A tryptophan, set on a short helix among a tyrosine, a glutamate and an arginine, is the most distinctive residue of this site on the target, a 3D (Asp-Asp-Asp) domain-containing protein. Every structure and binding effect described here is predicted by computation, not measured.

Target sequence: MLRGQTRILQQGYEGVKELIYKVVYHDGKQVEKTLLEEKIVKEKQDRIIEYGTIEAISRGGRLLAVKRMLTVTATAYCSGVEGTGCPVDHRGWTQCTGPYANGYTSIGWPAISGNGSRERPHIAAVDPSRIPLRSLLYIEGLGFAYAADVGSAIKGNRIDILMPTHYEAWRFGRQIRVVYIIDREL

Starting minibinder sequence: SPRYTEAEREAIARAREMIDELTAADDPAERRRLLKELDRYFEENIEPIHARARGDGEEVEYIFED

The two are predicted to dock like this:
Amino acid sequence: MLRGQTRILQQGYEGVKELIYKVVYHDGKQVEKTLLEEKIVKEKQDRIIEYGTIEAISRGGRLLAVKRMLTVTATAYCSGVEGTGCPVDHRGWTQCTGPYANGYTSIGWPAISGNGSRERPHIAAVDPSRIPLRSLLYIEGLGFAYAADVGSAIKGNRIDILMPTHYEAWRFGRQIRVVYIIDREL
Amino acid sequence: SPRYTEAEREAIARAREMIDELTAADDPAERRRLLKELDRYFEENIEPIHARARGDGEEVEYIFED
Repeated sequence: MLRGQTRILQQGYEGVKELIYKVVYHDGKQVEKTLLEEKIVKEKQDRIIEYGTIEAISRGGRLLAVKRMLTVTATAYCSGVEGTGCPVDHRGWTQCTGPYANGYTSIGWPAISGNGSRERPHIAAVDPSRIPLRSLLYIEGLGFAYAADVGSAIKGNRIDILMPTHYEAWRFGRQIRVVYIIDREL
Repeated sequence: SPRYTEAEREAIARAREMIDELTAADDPAERRRLLKELDRYFEENIEPIHARARGDGEEVEYIFED
């Protein structure tokens, strides 16, 4: 059964039963399979619905289907716009973004820092060959992020996290982080 | 790694404290004041450290030991 698929194991006779499972994997191995709900929708003969196996994690009170797990080097940057405190050289180039301090990411989104909540995810620059642009990410210890930017130095298992100011980006430094690429919220 | 002198570590630690104040500040006027203070502090105390590190062939992106 393909990941994320469902199928009906038993059609039944004039009745409906749904079986809903949570399945959790760690490093590709199933570590938990829990029946969440058995529900008789219309009773006469049982109908059994099986959901396929999915890799999932629980974070921030949410159950998340995971496409991939990566270990990355994480750094931080600011947008370079007015109010970020980013140093500007005599050419008007910022330390964080060079000539590209226009307030937008490479995919045209507003370059507005988040807080890692699902409602205000971080913005991250990524290598699109490793992390597809527009992906929802969960960064261990930092929360949710969107893969919404690129940079010439951001290649391989490397990400760059948008911060509100130059100084907060400097304080972040360089860290090793586990990143989950999220398929969907369950 | 001991790539910084003790004086340099103290300057970096103070910068981190000032930035923690910035992060905690909600008032826009307070944030503007803190940004001006950080600009001066970095120019006087942190940029010389960066310049020395570049002169020694070191990368200036920092990984701080915790």

The binder has 66 residues, so any higher number below belongs to the target. In the starting design, which is the first running best, two helices and a C-terminal loop meet target T165, Y167, E168, W170 and R171. A script chooses the mutations, always applying them to the running best.

Mutant 1 carries F42A and E59F, and its predicted affinity is far lower. F42, on helix 2, lies against target Y167 and W170, whereas loop residue E59 only grazes R174. The mutant cannot be placed reliably, probably because alanine leaves a gap beside two aromatic rings.

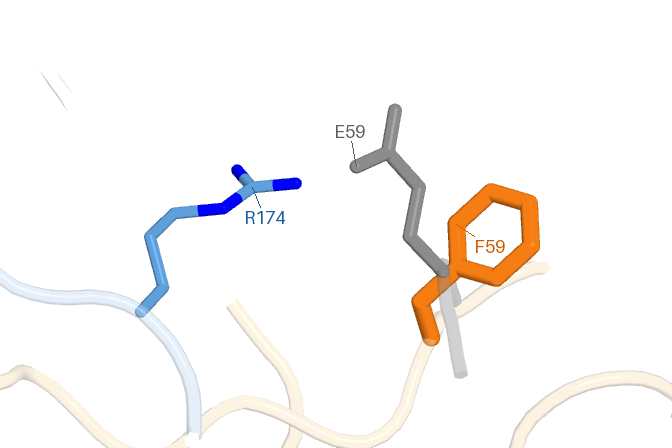
E59F near target R174, overlaid on the earlier pose, with the old side chain gray, the new one orange and target residues blue. Here and below, any dashes link polar atoms that lie close in one sampled model; the text goes by what most predictions agree on, which may be fewer bonds.

With D20S, L22V and F42G, mutant 2 has much lower predicted affinity. On helix 1, D20 forms a salt bridge with target R171 and L22 rests on T165. No dependable pose emerges, and loss of either the charge pair or the F42 ring could be responsible.

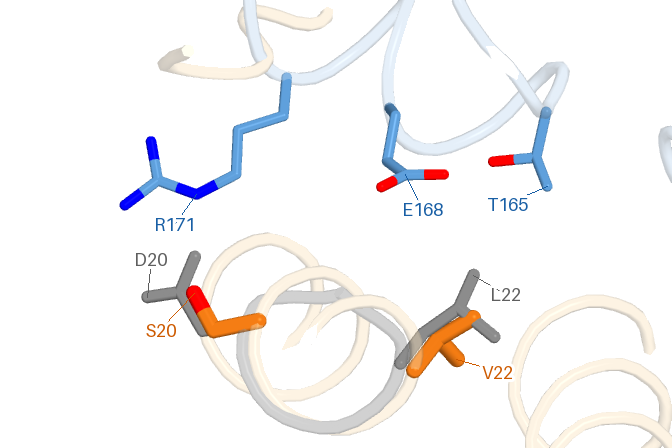
L22V and D20S on the earlier pose, with target T165, E168 and R171.

Mutant 3 combines D20E, L22F and E61D, and predicted affinity falls sharply. Loop residue E61 has no steady partner, so crowding at target T165 or a disturbed bridge to R171 seems the likelier cause, although the new placement is uncertain.

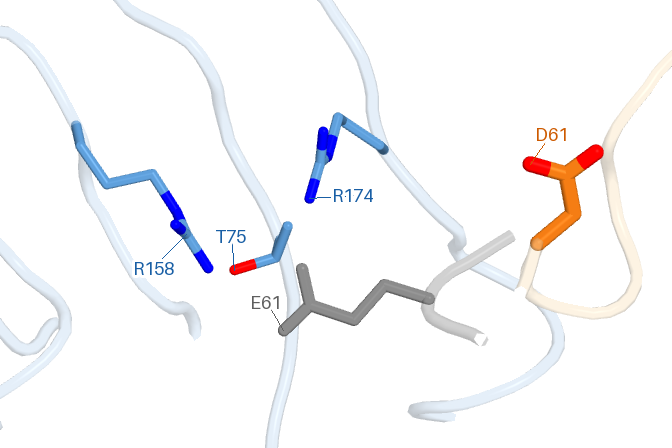
E61D on the earlier pose, with target T75, R158 and R174.

In mutant 4, I12Y and L38S greatly lower predicted affinity. I12, on helix 1, only brushes target W170, while L38, on helix 2, covers part of Y167. The modelled complex is unreliable, but a small polar serine would plausibly give up that cover.

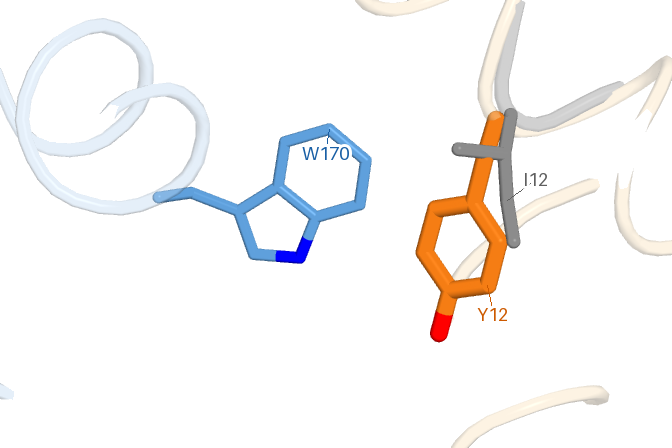
I12Y on the earlier pose, with target W170.

Mutant 5 introduces I19R, I46M and E59R, with far lower predicted affinity. I19, on helix 1, nestles among target Y167, E168, W170 and R171, and I46, on helix 2, meets W170. No clear pose results. The new arginines may be repelled by target R171 and R174.

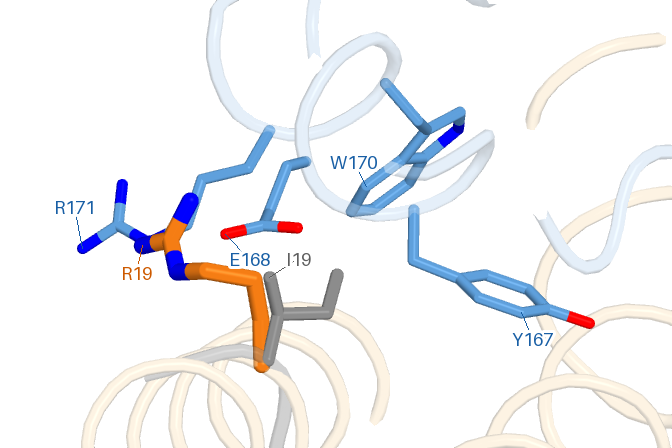
I19R on the earlier pose, with target Y167, E168, W170 and R171.

For mutant 6, I12M and F64Y leave predicted affinity essentially unchanged. M12 makes fuller contact with target W170, while loop residue 64 leaves that ring and merely skims R171, F172 and G173. Gain and loss may cancel, and the starting design remains the running best.

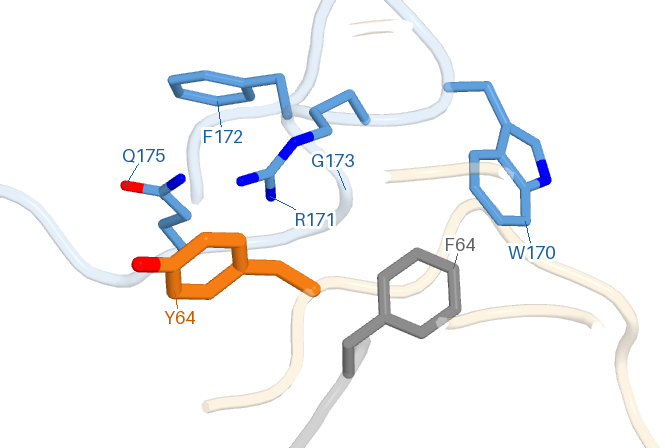
F64Y with target W170, R171, F172, G173 and Q175.

Mutant 7 pairs D39E with F64Y, and predicted affinity is much lower. D39, on helix 2, sits at the edge of target Y167, and the mutant has no trustworthy pose. Because F64Y is tolerated in mutant 6, suspicion falls on the longer glutamate, though I12M may compensate in that earlier case.

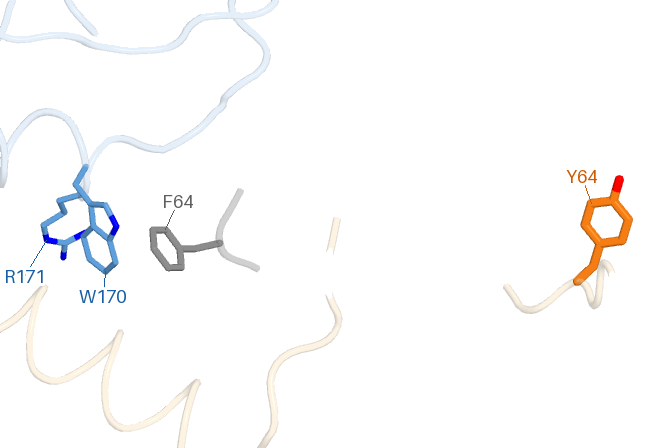
F64Y on the earlier pose, with target W170 and R171.

Mutant 8 carries T23A, D39G and Y62F, and its predicted affinity is higher. On helix 1, position 23 trades a hydrogen bond to target E168 for packing against it. The G39 backbone hydrogen-bonds to target Y167, perhaps because removing the side chain lets the tyrosine approach. In the loop, F62 settles on target T75, whereas Y62 only brushes G173 and R174. No mutation can be credited alone, and all three enter the running best.

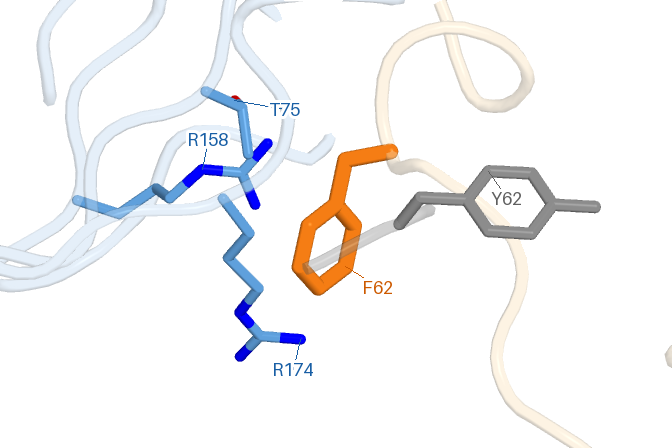
Y62F with target T75, R158 and R174, the old binder overlaid on the new pose.

In mutant 9, I19A and L35I raise predicted affinity. I35, on helix 2, keeps the contacts with target T165 and Y167, but A19 retains only R171, and the binder shifts. R31 gains a salt bridge to target E168, L22 also reaches E168, and I12 meets W170, while W170 loses its packing with I46 and its hydrogen bond with H50. The smaller alanine may permit this reseating. The mutant becomes the running best.

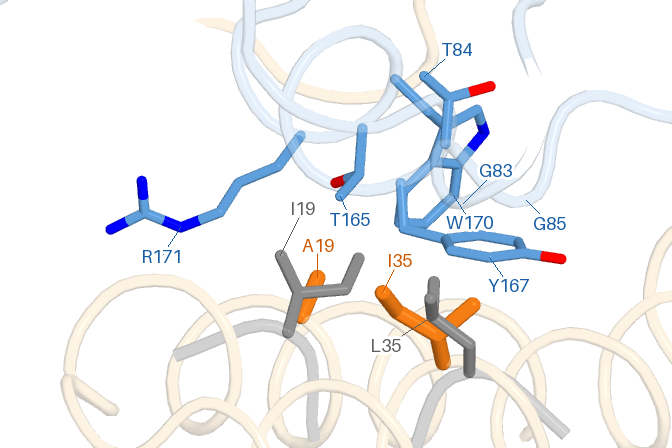
L35I and I19A with target G83, T84, G85, T165, Y167, W170 and R171.

Mutant 10 introduces A19L and L38E, and predicted affinity drops steeply. A19 faces target R171 and L38 faces Y167, but their replacements cannot be located with confidence. Since earlier designs accommodate isoleucine at 19, a charge against the tyrosine ring is the more suspect change.

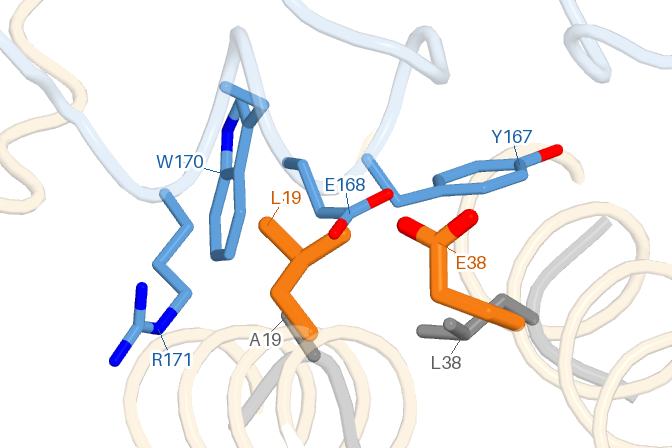
A19L and L38E on the earlier pose, with target Y167, E168, W170 and R171.

With D20E and H50F, mutant 11 has lower predicted affinity. E20 still touches target R171 but loses the salt bridge, suggesting that side-chain length matters as well as charge. Position 50, on helix 2, grazes W170 before and after. Binder R16 moves away from the like charge of R171 and onto W170, apparently without making up the loss.

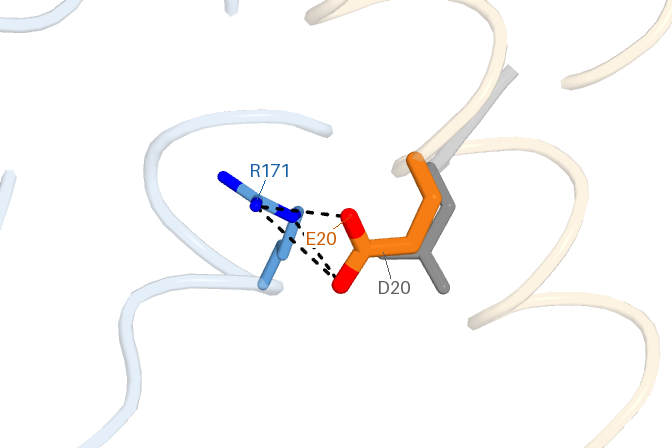
D20E with target R171.

Mutant 12 pairs R31E with R54H, and predicted affinity is far lower. Both lie on helix 2, where R31 bridges to target E168 and R54 has no lasting contact. The pose becomes uncertain, consistent with an attraction turning into repulsion.

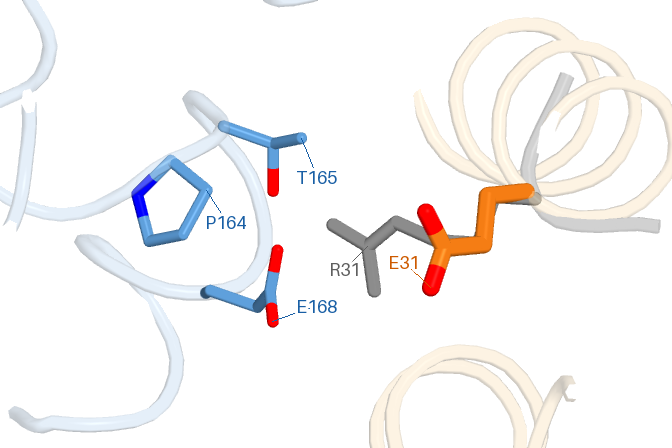
R31E on the earlier pose, with target P164, T165 and E168.

For mutant 13, R31L, E47D and I63S give much lower predicted affinity. Leucine cannot keep the bridge to target E168, and serine would offer W170 less nonpolar surface than loop residue I63 does. E47, on helix 2, only skims target Q95. No reliable structure distinguishes these effects.

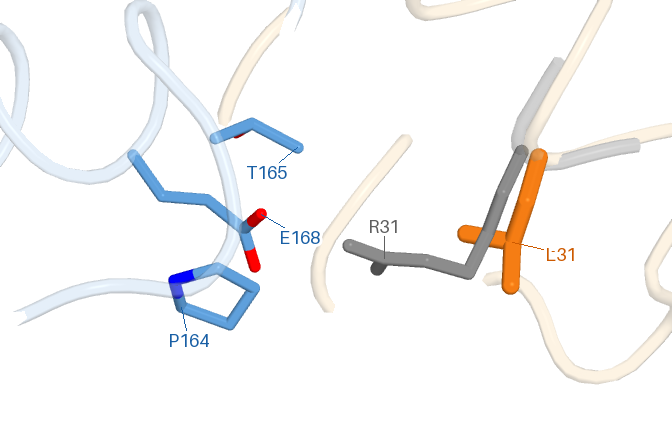
R31L on the earlier pose, with target P164, T165 and E168.

Mutant 14 carries R16A and A23S, and predicted affinity falls a long way. Both helix 1 residues lie against target R171 in the running best, and the mutant finds no convincing pose. Packing by R16 may outweigh its charge repulsion, or a hydroxyl at 23 may suit the shifted binder poorly.

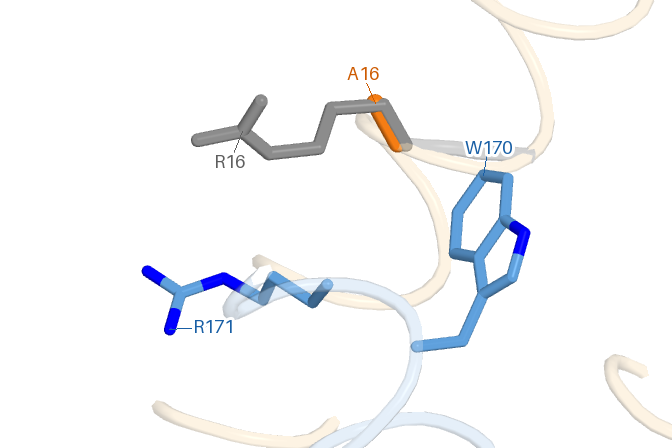
R16A on the earlier pose, with target W170 and R171.

In mutant 15, A23H and I63M sharply lower predicted affinity. Histidine may be too bulky beside target R171, and flexible methionine may fit W170 less snugly than branched isoleucine. The model is too uncertain to confirm either idea.

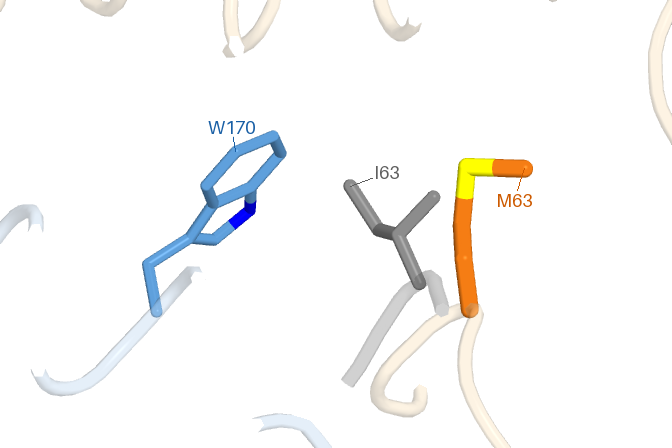
I63M on the earlier pose, with target W170.

Mutant 16 combines A15D and E47W, with far lower predicted affinity. A15, on helix 1, presses its methyl group against target W170, whereas E47 is peripheral, near Q95. No secure placement is found, plausibly because burying a carboxylate against tryptophan is costly.

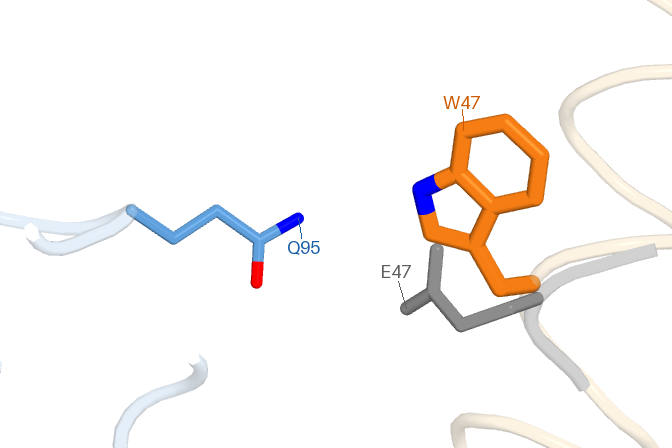
E47W on the earlier pose, with target Q95.

With A19Q and D20R, mutant 17 has much lower predicted affinity. Both original residues contact target R171, and the mutant's pose is unresolved. Swapping that arginine's acidic partner for another arginine probably creates repulsion, and glutamine may add crowding.

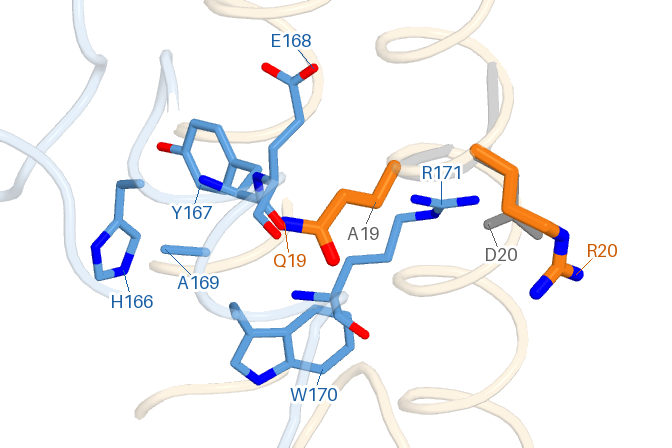
A19Q and D20R on the earlier pose, with target H166, Y167, E168, A169, W170 and R171.

Mutant 18 pairs A53L with E61I, and predicted affinity is higher. Position 53, on helix 2, has no steady target contact in either form, and loop position 61 gives up a faint one with R158. Elsewhere, I46 and H50 regain their packing and hydrogen bond with target W170, I12 leaves it, and F64 forms a backbone-to-backbone hydrogen bond with R174. The mutated residues' own contacts do not explain the gain, which may be indirect. Both mutations are kept.

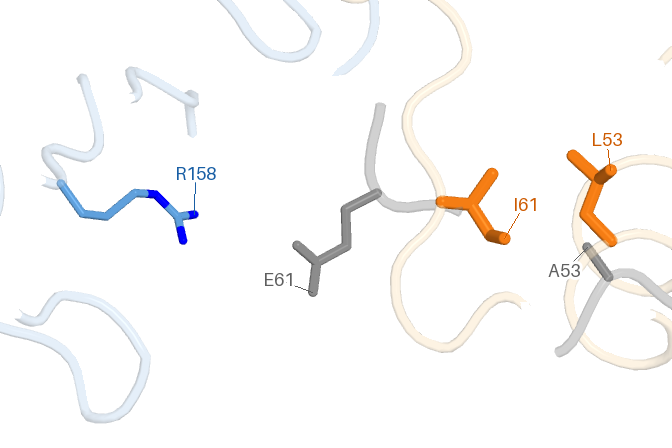
E61I and A53L with target R158.

Mutant 18 is the best design overall. It carries I19A, T23A, L35I, D39G, A53L, E61I and Y62F, and has a confidently modelled interface and far higher predicted affinity than the start.

Final sequence: SPRYTEAEREAIARAREMADELAAADDPAERRRLIKELGRYFEENIEPIHARLRGDGEEVIFIFED

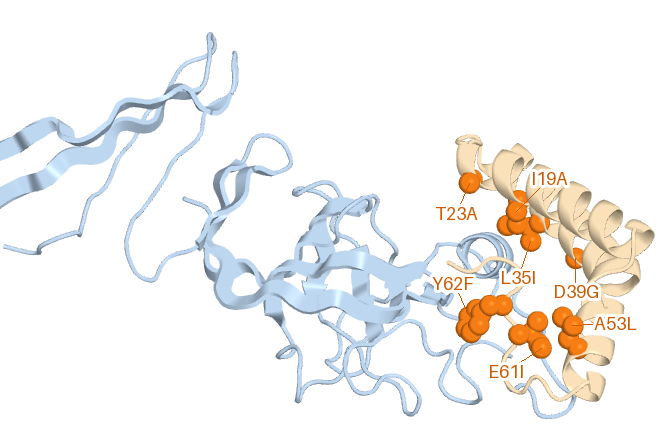
The final complex, with the target pale blue, the binder pale orange and side chains that differ from the start as orange spheres.

The predictions favor a binder that surrounds target Y167 and W170 with mostly nonpolar side chains: aliphatic L22, I35 and L38 at the tyrosine, A15, I46, I63 and F64 at the tryptophan, and aromatic F42 against both. H50 and the G39 backbone add hydrogen bonds. Small residues at 19, 23 and 39 appear to help the helices seat, while aspartate at 20 and arginine at 31 complement target R171 and E168. The binder's tail extends the interface, with F62 on target T75, E65 bridging to R174, and the backbones of F64 and D66 bonding to that of R174.

The predictions disfavor removing or reversing the charges at 20 and 31, shrinking F42, and placing polar or charged groups at 15, 19, 38 or 63. Because every mutant changes several residues, these preferences are inferred from combinations.